Scientist: How does a nanobody grip a stretch of strands where small nonpolar side chains lie among serines, threonines and scattered charges? That is the site on this prepilin peptidase-dependent pilin from Enterobacterales.

The target sequence is AILSAIGIPAYQRYIQKAAMTDMLQTMAPYKLAVELCVLDEGAPTGCEAGSKGIPTSGTSRYVSGVKVAKGVITLTGTQTLQGLAVALTPKANADGLTRWSRLCSSENATLVEVCQIL

The starting nanobody is EVQLAESGGGLVEPGGSLRLSCAASGRISDLFEVGWGRQAPGKQRELVATITDDGNTSYVDSVKGRFTISRDNAKNTVYLQMNSLKPEDTAVYYCNALSPPLYGKIKRSWGQGTQVTVSS

Computed backbone of the complex, before any changes:
């Protein structure tokens, strides 16, 4: 059989998207806890890991760390996501709903692209 | 901005070992992640090894089992122990650090690099 390299970049992107799903699942309880903290406090400034129901640091298969400071959630990637950093910043608004902005940083532009669409 | 200074590069025979050091101008205990990347001639820079402030390490597959990253917060220094070196490890090695985000920015800082050459 002839081995083909045609599908290798598409396969890597598929694996990166699967790893990003793990990161999304890992961030979800932190987002919820921060949303509740912002609702209770009226602002994100007091929303820290280990307080107000916000979990302390955590890991998963593709996440090497999670930090929360002043409501900002930062995740670092490992394995397939090595070098990716994602920051989620809460924005309190007048209707009491928290909105999130997402920043994606990596030397690997493909990881940034995948992070931005999720 | 954190300033990073690498040392310990050099010429080594295949199978040999080198230990790289990285001194930081700020406290490495305040950084979310520190690490090492490398850039071989004609290739893009790639991350090789990282370690978080909690001590969680990550390695690219090509160096697993041969390279070990560590940090010494008291000496404010990051190390990369490189064993069983191969010609393919020839590259400029760069220390890097991920700072906590500040108002809309995530910043990874890089040092100036130290040359590692593996050749017989």
């Amino acid at each position: 059989a002839i081995l083909s390299a045609i599908g290798i970049p598409a396969y890597q992107r598929y694996i990166q998207k699967a790893a990003m799903t793990d990161m999304l699942q890992t961030m979800a309880p932190y987002k919820l806890a921060v949303e509740l903290c912002v609702l209770d406090e009226g602002a994100p400034t007091g929303c820290e890991a280990g307080s107000k129901g916000i979990p302390t640091s955590g890991t998963s298969r593709y996440v090497s760390g999670v930090k929360v400071a002043k409501g900002v959630i930062t995740l670092t990637g490992t394995q397939t996501l090595q070098g990716l950093a994602v920051a989620l910043t809460p924005k309190a608004n007048a209707d009491g709903l928290t909105r999130w902005s997402r920043l994606c940083s990596s030397e690997n532009a493909t990881l940034v692209e995948v992070c931005q669409i999720l | 901005e954190v300033q990073l200074a690498e040392s310990g590069g050099g010429l080594v025979e295949p199978g040999g070992s080198l230990r790289l050091s990285c001194a930081a101008s700020g406290r490495i205990s305040d950084l979310f992640e520190v690490g090492w990347g490398r850039q071989a001639p004609g290739k893009q820079r790639e991350l090789v090894a990282t370690i978080t402030d909690d001590g969680n390490t990550s390695y690219v597959d090509s160096v697993k089992g041969r390279f070990t990253i560590s940090r010494d917060n008291a000496k404010n220094t990051v190390y990369l122990q490189m064993n069983s070196l191969k010609p393919e490890d020839t590259a400029v090695y760069y220390c890097n650090a991920l700072s906590p985000p500040l108002y809309g920015k995530i910043k990874r800082s890089w040092g100036q690099g130290t040359q590692v050459t593996v050749s017989s």

Colleague: It has to cover the nonpolar atoms while giving the polar ones partners. The structures and binding outcomes here are computed predictions, and none has been measured. Numbering runs sequentially along each chain, with no antibody scheme.

At the start, the binder's CDR3 lies against target A85, V86, A87 and L103. Its CDR2 meets target S64, K67, T78 and Q82, and its framework R45 forms a salt bridge with target E107.

Scientist: Take I106L in CDR3. The binder's isoleucine rests against target A85, V86, A87, L103 and S105.

Colleague: That variant ranks better and becomes the best design so far. Leucine keeps those neighbours, and its backbone hydrogen-bonds to target S105. Binder E33 also reaches target T76, and binder W110 hydrogen-bonds to target E107. Leucine branches farther from the backbone than isoleucine, which may let the chain settle closer.

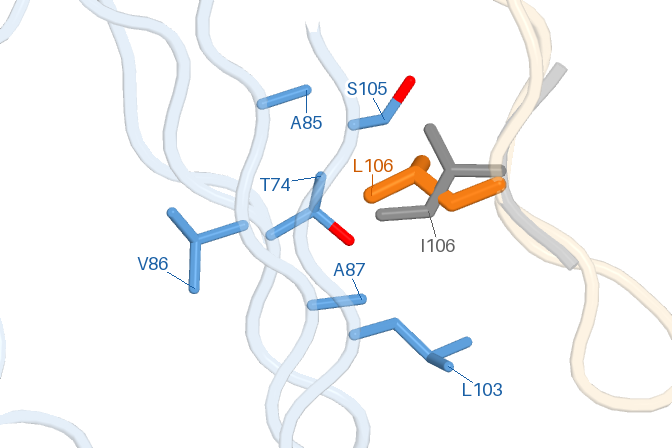
I106L beside target A85, V86, A87, L103 and S105, with the old side chain gray, the new one orange and target residues blue. In every panel, a dashed line is a polar contact in that particular model; only those that persist from model to model count as bonds in the text.

Scientist: What about D54G in CDR2? That aspartate makes a salt bridge with target K67.

Colleague: The ranking is about the same, so D54 stays. Glycine has no steady target contact, and binder W110 loses its hydrogen bond. Binder D53 also pairs with the lysine, which may make the neighbouring acid dispensable.

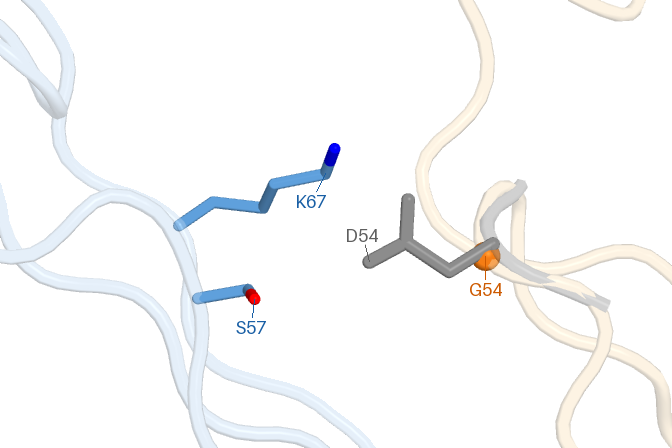
D54G with target S57 and K67.

Scientist: And L106Y, replacing the leucine that covers the target's patch from A85 to A87, L103 and S105?

Colleague: It ranks far worse. The prediction cannot place the binder reliably, so there are no new contacts to interpret. A rigid ring with a hydroxyl may simply be a poor fit there.

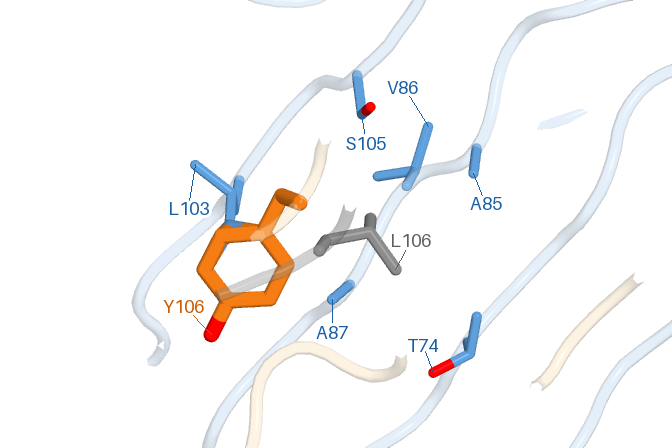
L106Y with target A85, V86, A87, L103 and S105.

Scientist: Consider T50F with S58Y in CDR2. Binder T50 only grazes target Q82, while binder S58 hydrogen-bonds to target T78 and Q82.

Colleague: Together they rank worse. F50 lies against target S64 and Q82. Y58 touches target T78 and hydrogen-bonds to the backbone of target S64, but the serine's bonds are gone, and binder T52 and N56 lose their hold on S64. The rings may disrupt a close polar network, though their effects cannot be separated.

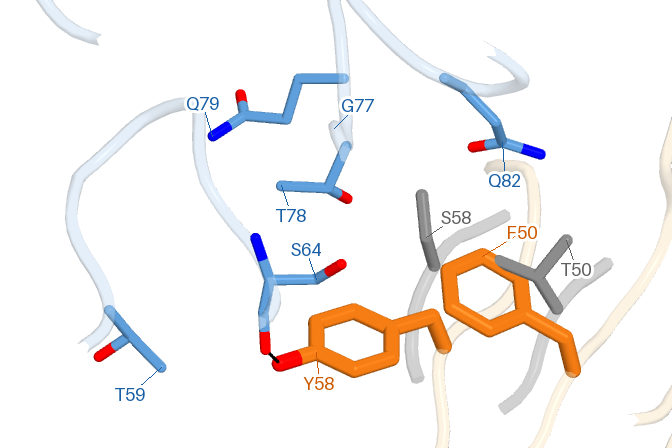
T50F and S58Y with target S64, T78, Q79 and Q82.

Scientist: How about D54E with K105G? Binder D54 pairs with target K67, and binder K105 in CDR3 just brushes target L103.

Colleague: This pair ranks better, and both changes carry forward. E54 keeps the salt bridge, and G105 still hardly meets the target. The gains lie elsewhere: binder P101 reaches target V72, and binder L102 reaches target A69 and K70, although binder E33 leaves target T76. Glycine might let CDR3 relax, or glutamate's length might ease the fit, but neither is isolated here.

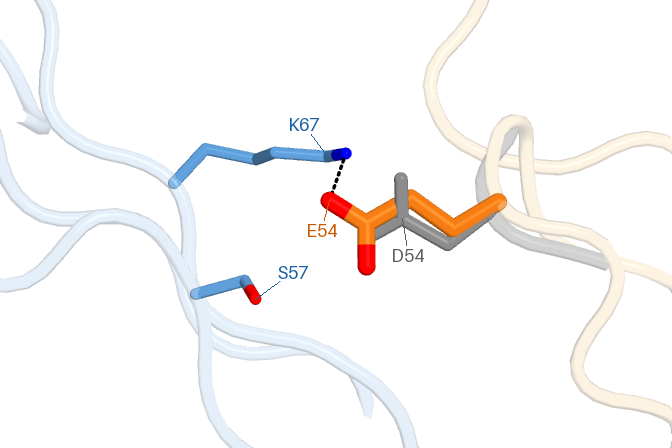
D54E with target S57 and K67.

Scientist: Take T52R with L102F. Binder T52 sits against target S64, and binder L102 against target A69, K70 and V72.

Colleague: The result ranks far worse. R52 touches target G65 and brings positive charge close to target K67, while binder N56 and S58 lose hydrogen bonds. F102 retains target K70 and V72 but not A69. Charge repulsion is a plausible cause, though the ring may contribute.

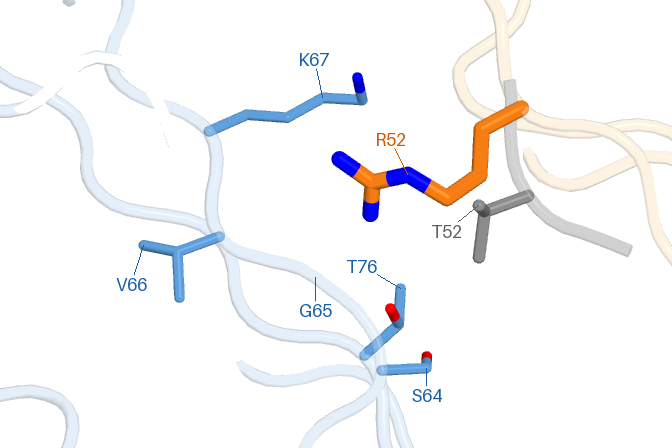
T52R with target S64, G65 and K67.

Scientist: What do F32S and G105L do? Binder F32, in CDR1, leans on target K67 and T74, and binder G105 skims target L103.

Colleague: They rank worse. S32 scarcely reaches the old partners, and L105 adds no real contact. Binder E54 trades its salt bridge for a hydrogen bond to target S57, and binder L102 leaves target A69 and K70. Lost nonpolar cover at 32 or a less flexible CDR3 could be responsible.

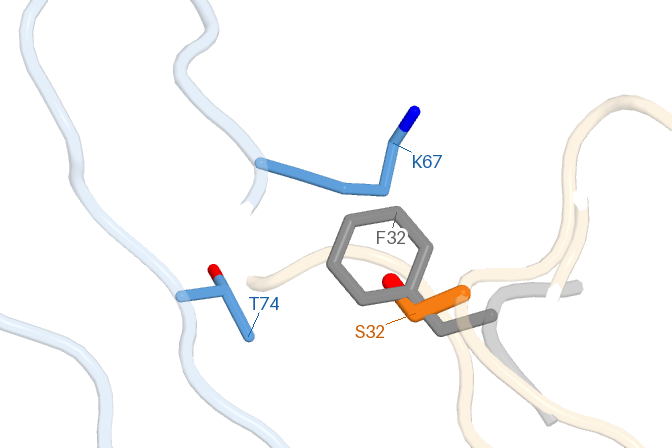
F32S with target K67 and T74.

Scientist: And L102Y alone, where the binder's leucine spans target A69, K70 and V72?

Colleague: It ranks worse than the best design so far. Tyrosine keeps only A69. As with phenylalanine, the larger side chain covers less of this spot, suggesting that leucine's shape suits it better than a flat ring.

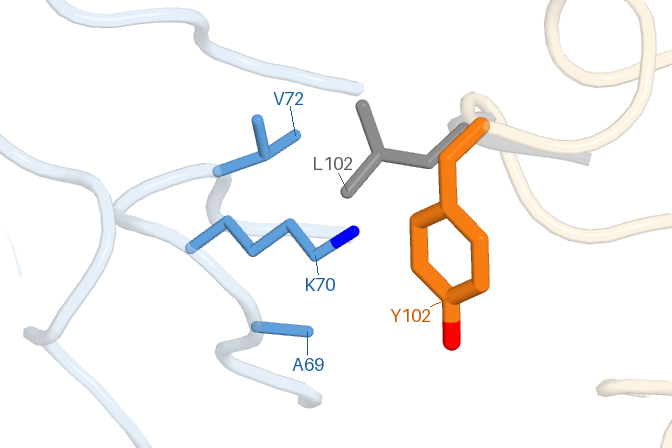
L102Y with target A69, K70 and V72.

Scientist: Consider S58A with L106F. Binder S58 hydrogen-bonds to target T78 and Q82, and binder L106 covers the patch around target A85, with its backbone bonded to target S105.

Colleague: That combination ranks far worse. Alanine has no hydroxyl and makes only glancing contact. F106 covers the patch and reaches target T74, but lacks the backbone bond. Binder E54 also loses its salt bridge, and binder L98 leaves target A85. Either change could be costly, and wider contact at 106 does not compensate.

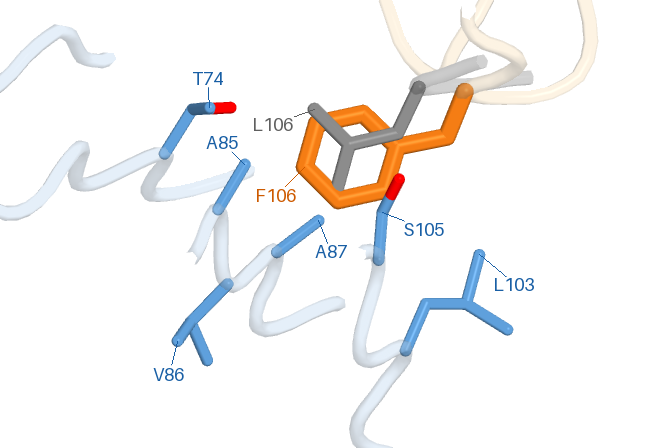
L106F with target T74, A85, V86, A87, L103 and S105.

Scientist: What about D53Y in CDR2, replacing an aspartate that pairs with target K67?

Colleague: The variant ranks worse. Tyrosine lies along the lysine and hydrogen-bonds to the backbone of target V66, but binder E54 loses its salt bridge too, and binder L102 leaves target A69. With neither acid paired to K67, the new contacts seem a poor exchange.

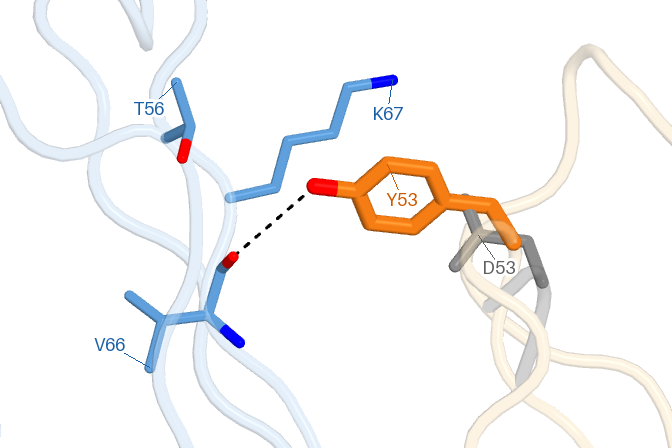
D53Y with target V66 and K67.

Scientist: Take T50N. The binder's threonine hardly reaches target Q82.

Colleague: It ranks about level, and T50 is kept. Asparagine hydrogen-bonds to Q82, while binder S58 loses a hydrogen bond to that same residue. One partner appears to replace another.

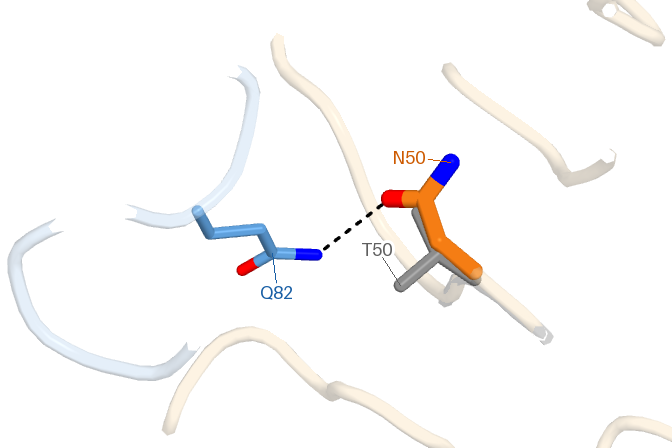
T50N with target Q82.

Scientist: What does L106I do in this design? The leucine has its patch around target A85 and L103, plus the backbone bond to target S105.

Colleague: It ranks far worse. Isoleucine loses target L103 and the backbone bond, and binder L102 comes away from target A69, K70 and V72. Since the two residues are isomers, shape is the likely cause: branching next to the backbone may shift CDR3.

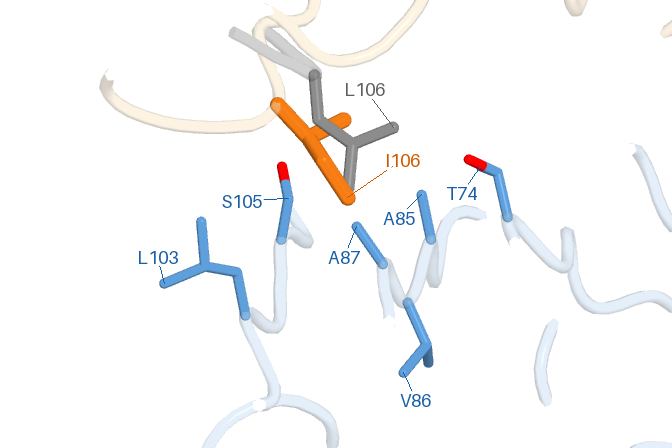
L106I with target A85, V86, A87, L103 and S105.

Scientist: And G105P with L106R? Binder G105 lightly touches target L103, and binder L106 covers the largely nonpolar patch there.

Colleague: Far worse is how that pair ranks, and no trustworthy binding arrangement emerges. Proline restricts the backbone, and arginine would bring charge to a nonpolar surface. Either might disturb the fit, but that is inference from chemistry alone.

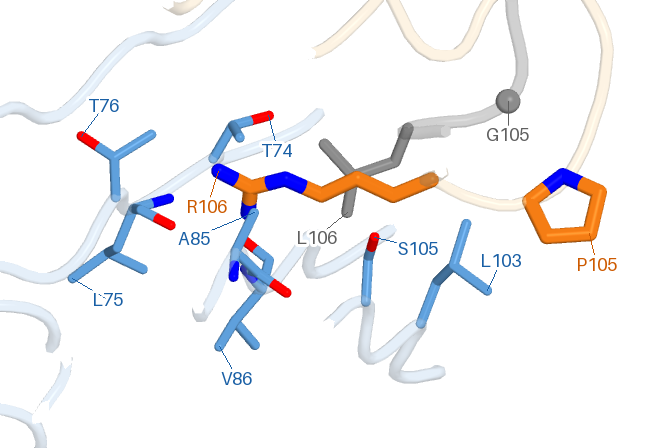
G105P and L106R, overlaid on the earlier design's pose, with target A85, V86, L103 and S105.

Scientist: How about D53E with L106I? Binder D53 pairs with target K67, and binder L106 meets target A85 through A87, L103 and S105.

Colleague: This ranks far worse. E53 preserves the salt bridge, but I106 loses target V86, L103 and the backbone bond, and binder P101 and L102 give up contacts. L106I alone does similar damage, so little can be concluded about E53.

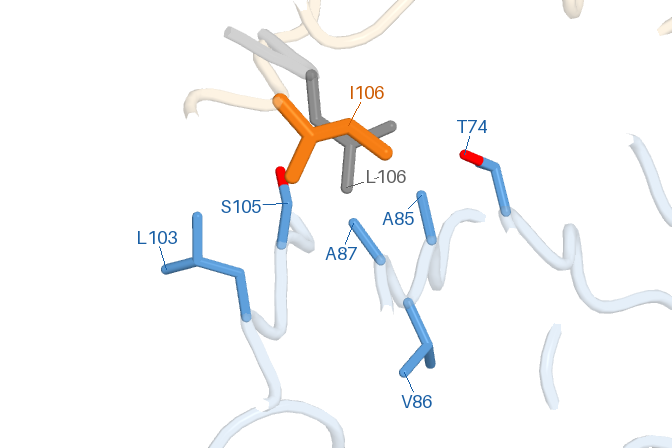
L106I with target A85, V86, A87, L103 and S105.

Scientist: Consider E54D with L106I. Binder E54 pairs with target K67, and binder L106 holds its patch and the bond to target S105.

Colleague: The pair ranks far worse. D54 still forms the salt bridge, while I106 loses target V86 and S105, and binder L102 detaches. The isoleucine is probably enough to explain it.

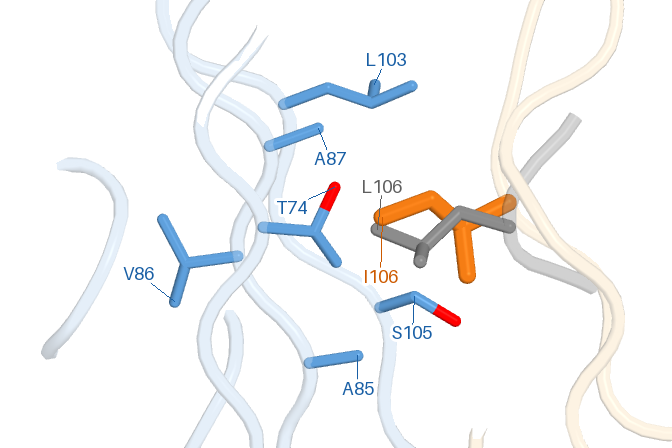
L106I among target T74, A85, V86, A87, L103 and S105.

Scientist: What about F32L? The binder's ring lies against target K67 and T74.

Colleague: It ranks better, giving a new best design so far. Leucine keeps T74 and lets go of K67. The contacts do not explain the gain. Perhaps a smaller nonpolar side chain covers the threonine without crowding the lysine.

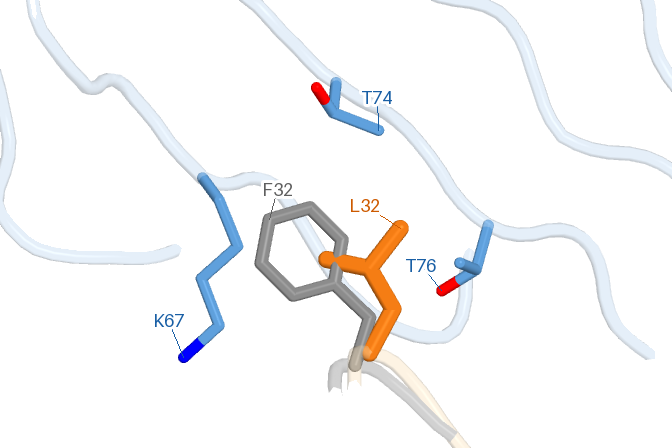
F32L with target K67, T74 and T76.

Scientist: With L32 in place, what does T50N do? Binder T50 still only grazes target Q82.

Colleague: The ranking is essentially unchanged, so threonine stays. N50 bonds to Q82 and binder N56 gains contact with target S64, but binder S58 loses its hydrogen bonds to Q82. Again it looks like an even trade.

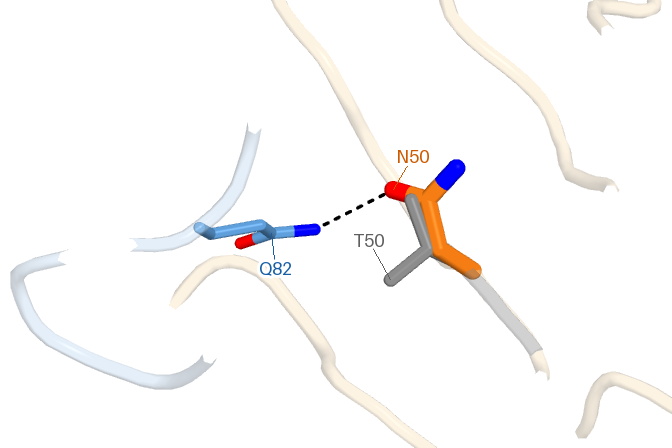
T50N beside target Q82.

Scientist: Take L102M with L106Q. Binder L102 covers target A69, K70 and V72, and binder L106 the patch around target A85 and L103.

Colleague: They rank far worse. M102 keeps only A69. Q106 hydrogen-bonds to target S105 and the backbone of target A85, but abandons target V86, A87 and L103, while binder P101 leaves target V72 and T74. The added bonds apparently cannot repay the lost nonpolar contact, though the blame may be shared.

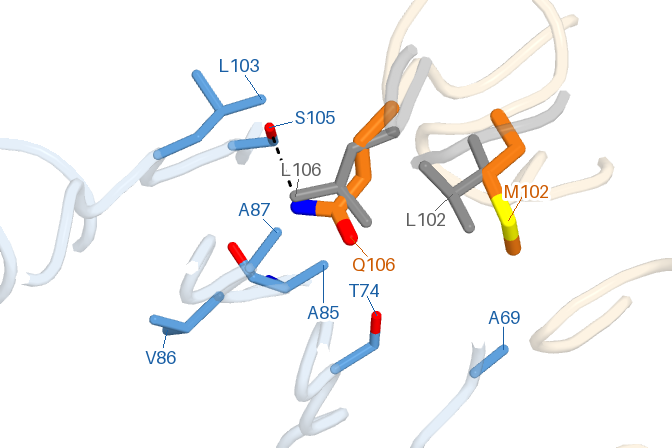
L102M and L106Q with target A69, A85, V86, A87, L103 and S105.

Scientist: And L106I alongside L32? Binder L106 again has target A85 through A87, L103 and the backbone bond to S105.

Colleague: It ranks worse. Isoleucine touches the same residues but lacks that bond. Binder R45 loses its salt bridge with target E107, binder L98 leaves target A85, and binder L102 leaves target V72. This again suggests that leucine helps seat the surrounding chain.

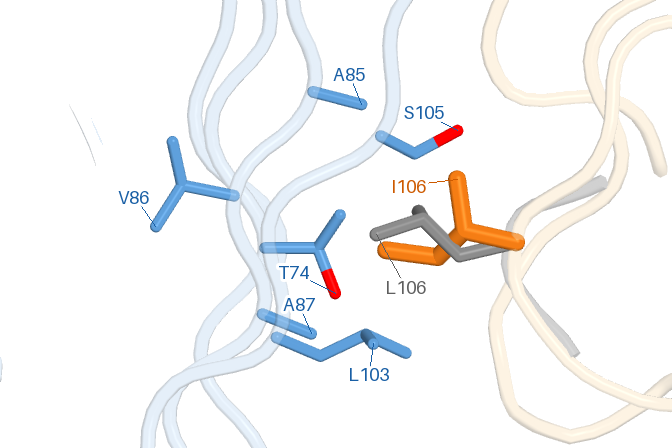
L106I against target A85, V86, A87, L103 and S105.

Scientist: Which design comes out best overall?

Colleague: The one carrying F32L, D54E, K105G and I106L. It ranks far better than the start, and its interface is predicted with confidence.

Its sequence is EVQLAESGGGLVEPGGSLRLSCAASGRISDLLEVGWGRQAPGKQRELVATITDEGNTSYVDSVKGRFTISRDNAKNTVYLQMNSLKPEDTAVYYCNALSPPLYGGLKRSWGQGTQVTVSS

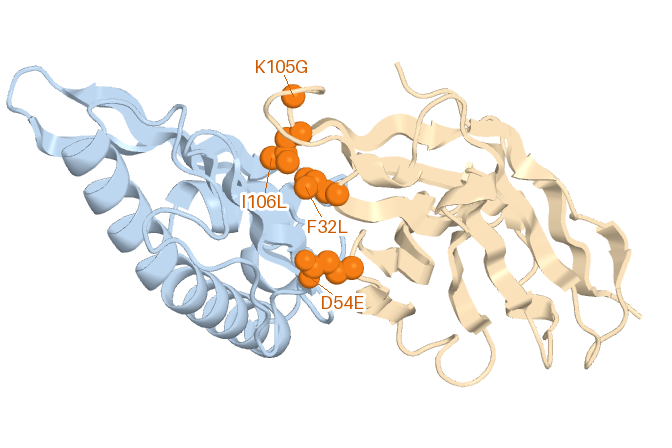
The whole final complex, with the target pale blue, the binder pale orange and side chains that differ from the start as orange spheres.

Scientist: So what does this target want from a binder?

Colleague: Most clearly, the predictions favor leucine at binder 106, covering target A85, V86, A87 and L103 with its backbone bonded to target S105. They also favor leucine at 102 against target A69, K70 and V72, and at 32 against target T74. Binder L98 and P101 extend that nonpolar cover. Glycine at 105 belongs to the best design, though its benefit is not isolated.

Around this, the predictions favor an acid at binder 53 facing target K67, with the acid at 54 apparently less essential. Small polar residues at binder 52, 56 and 58 serve target S64, T78 and Q82, and binder R45 pairs with target E107.

They disfavor isoleucine or tyrosine at 106 and tyrosine at 53 or 102. Paired changes also caution against polar or charged residues at 106, rings at 50 and 58, and positive charge near target K67. An added hydrogen bond brings little predicted benefit when it displaces an existing one or comes at the cost of nonpolar contact.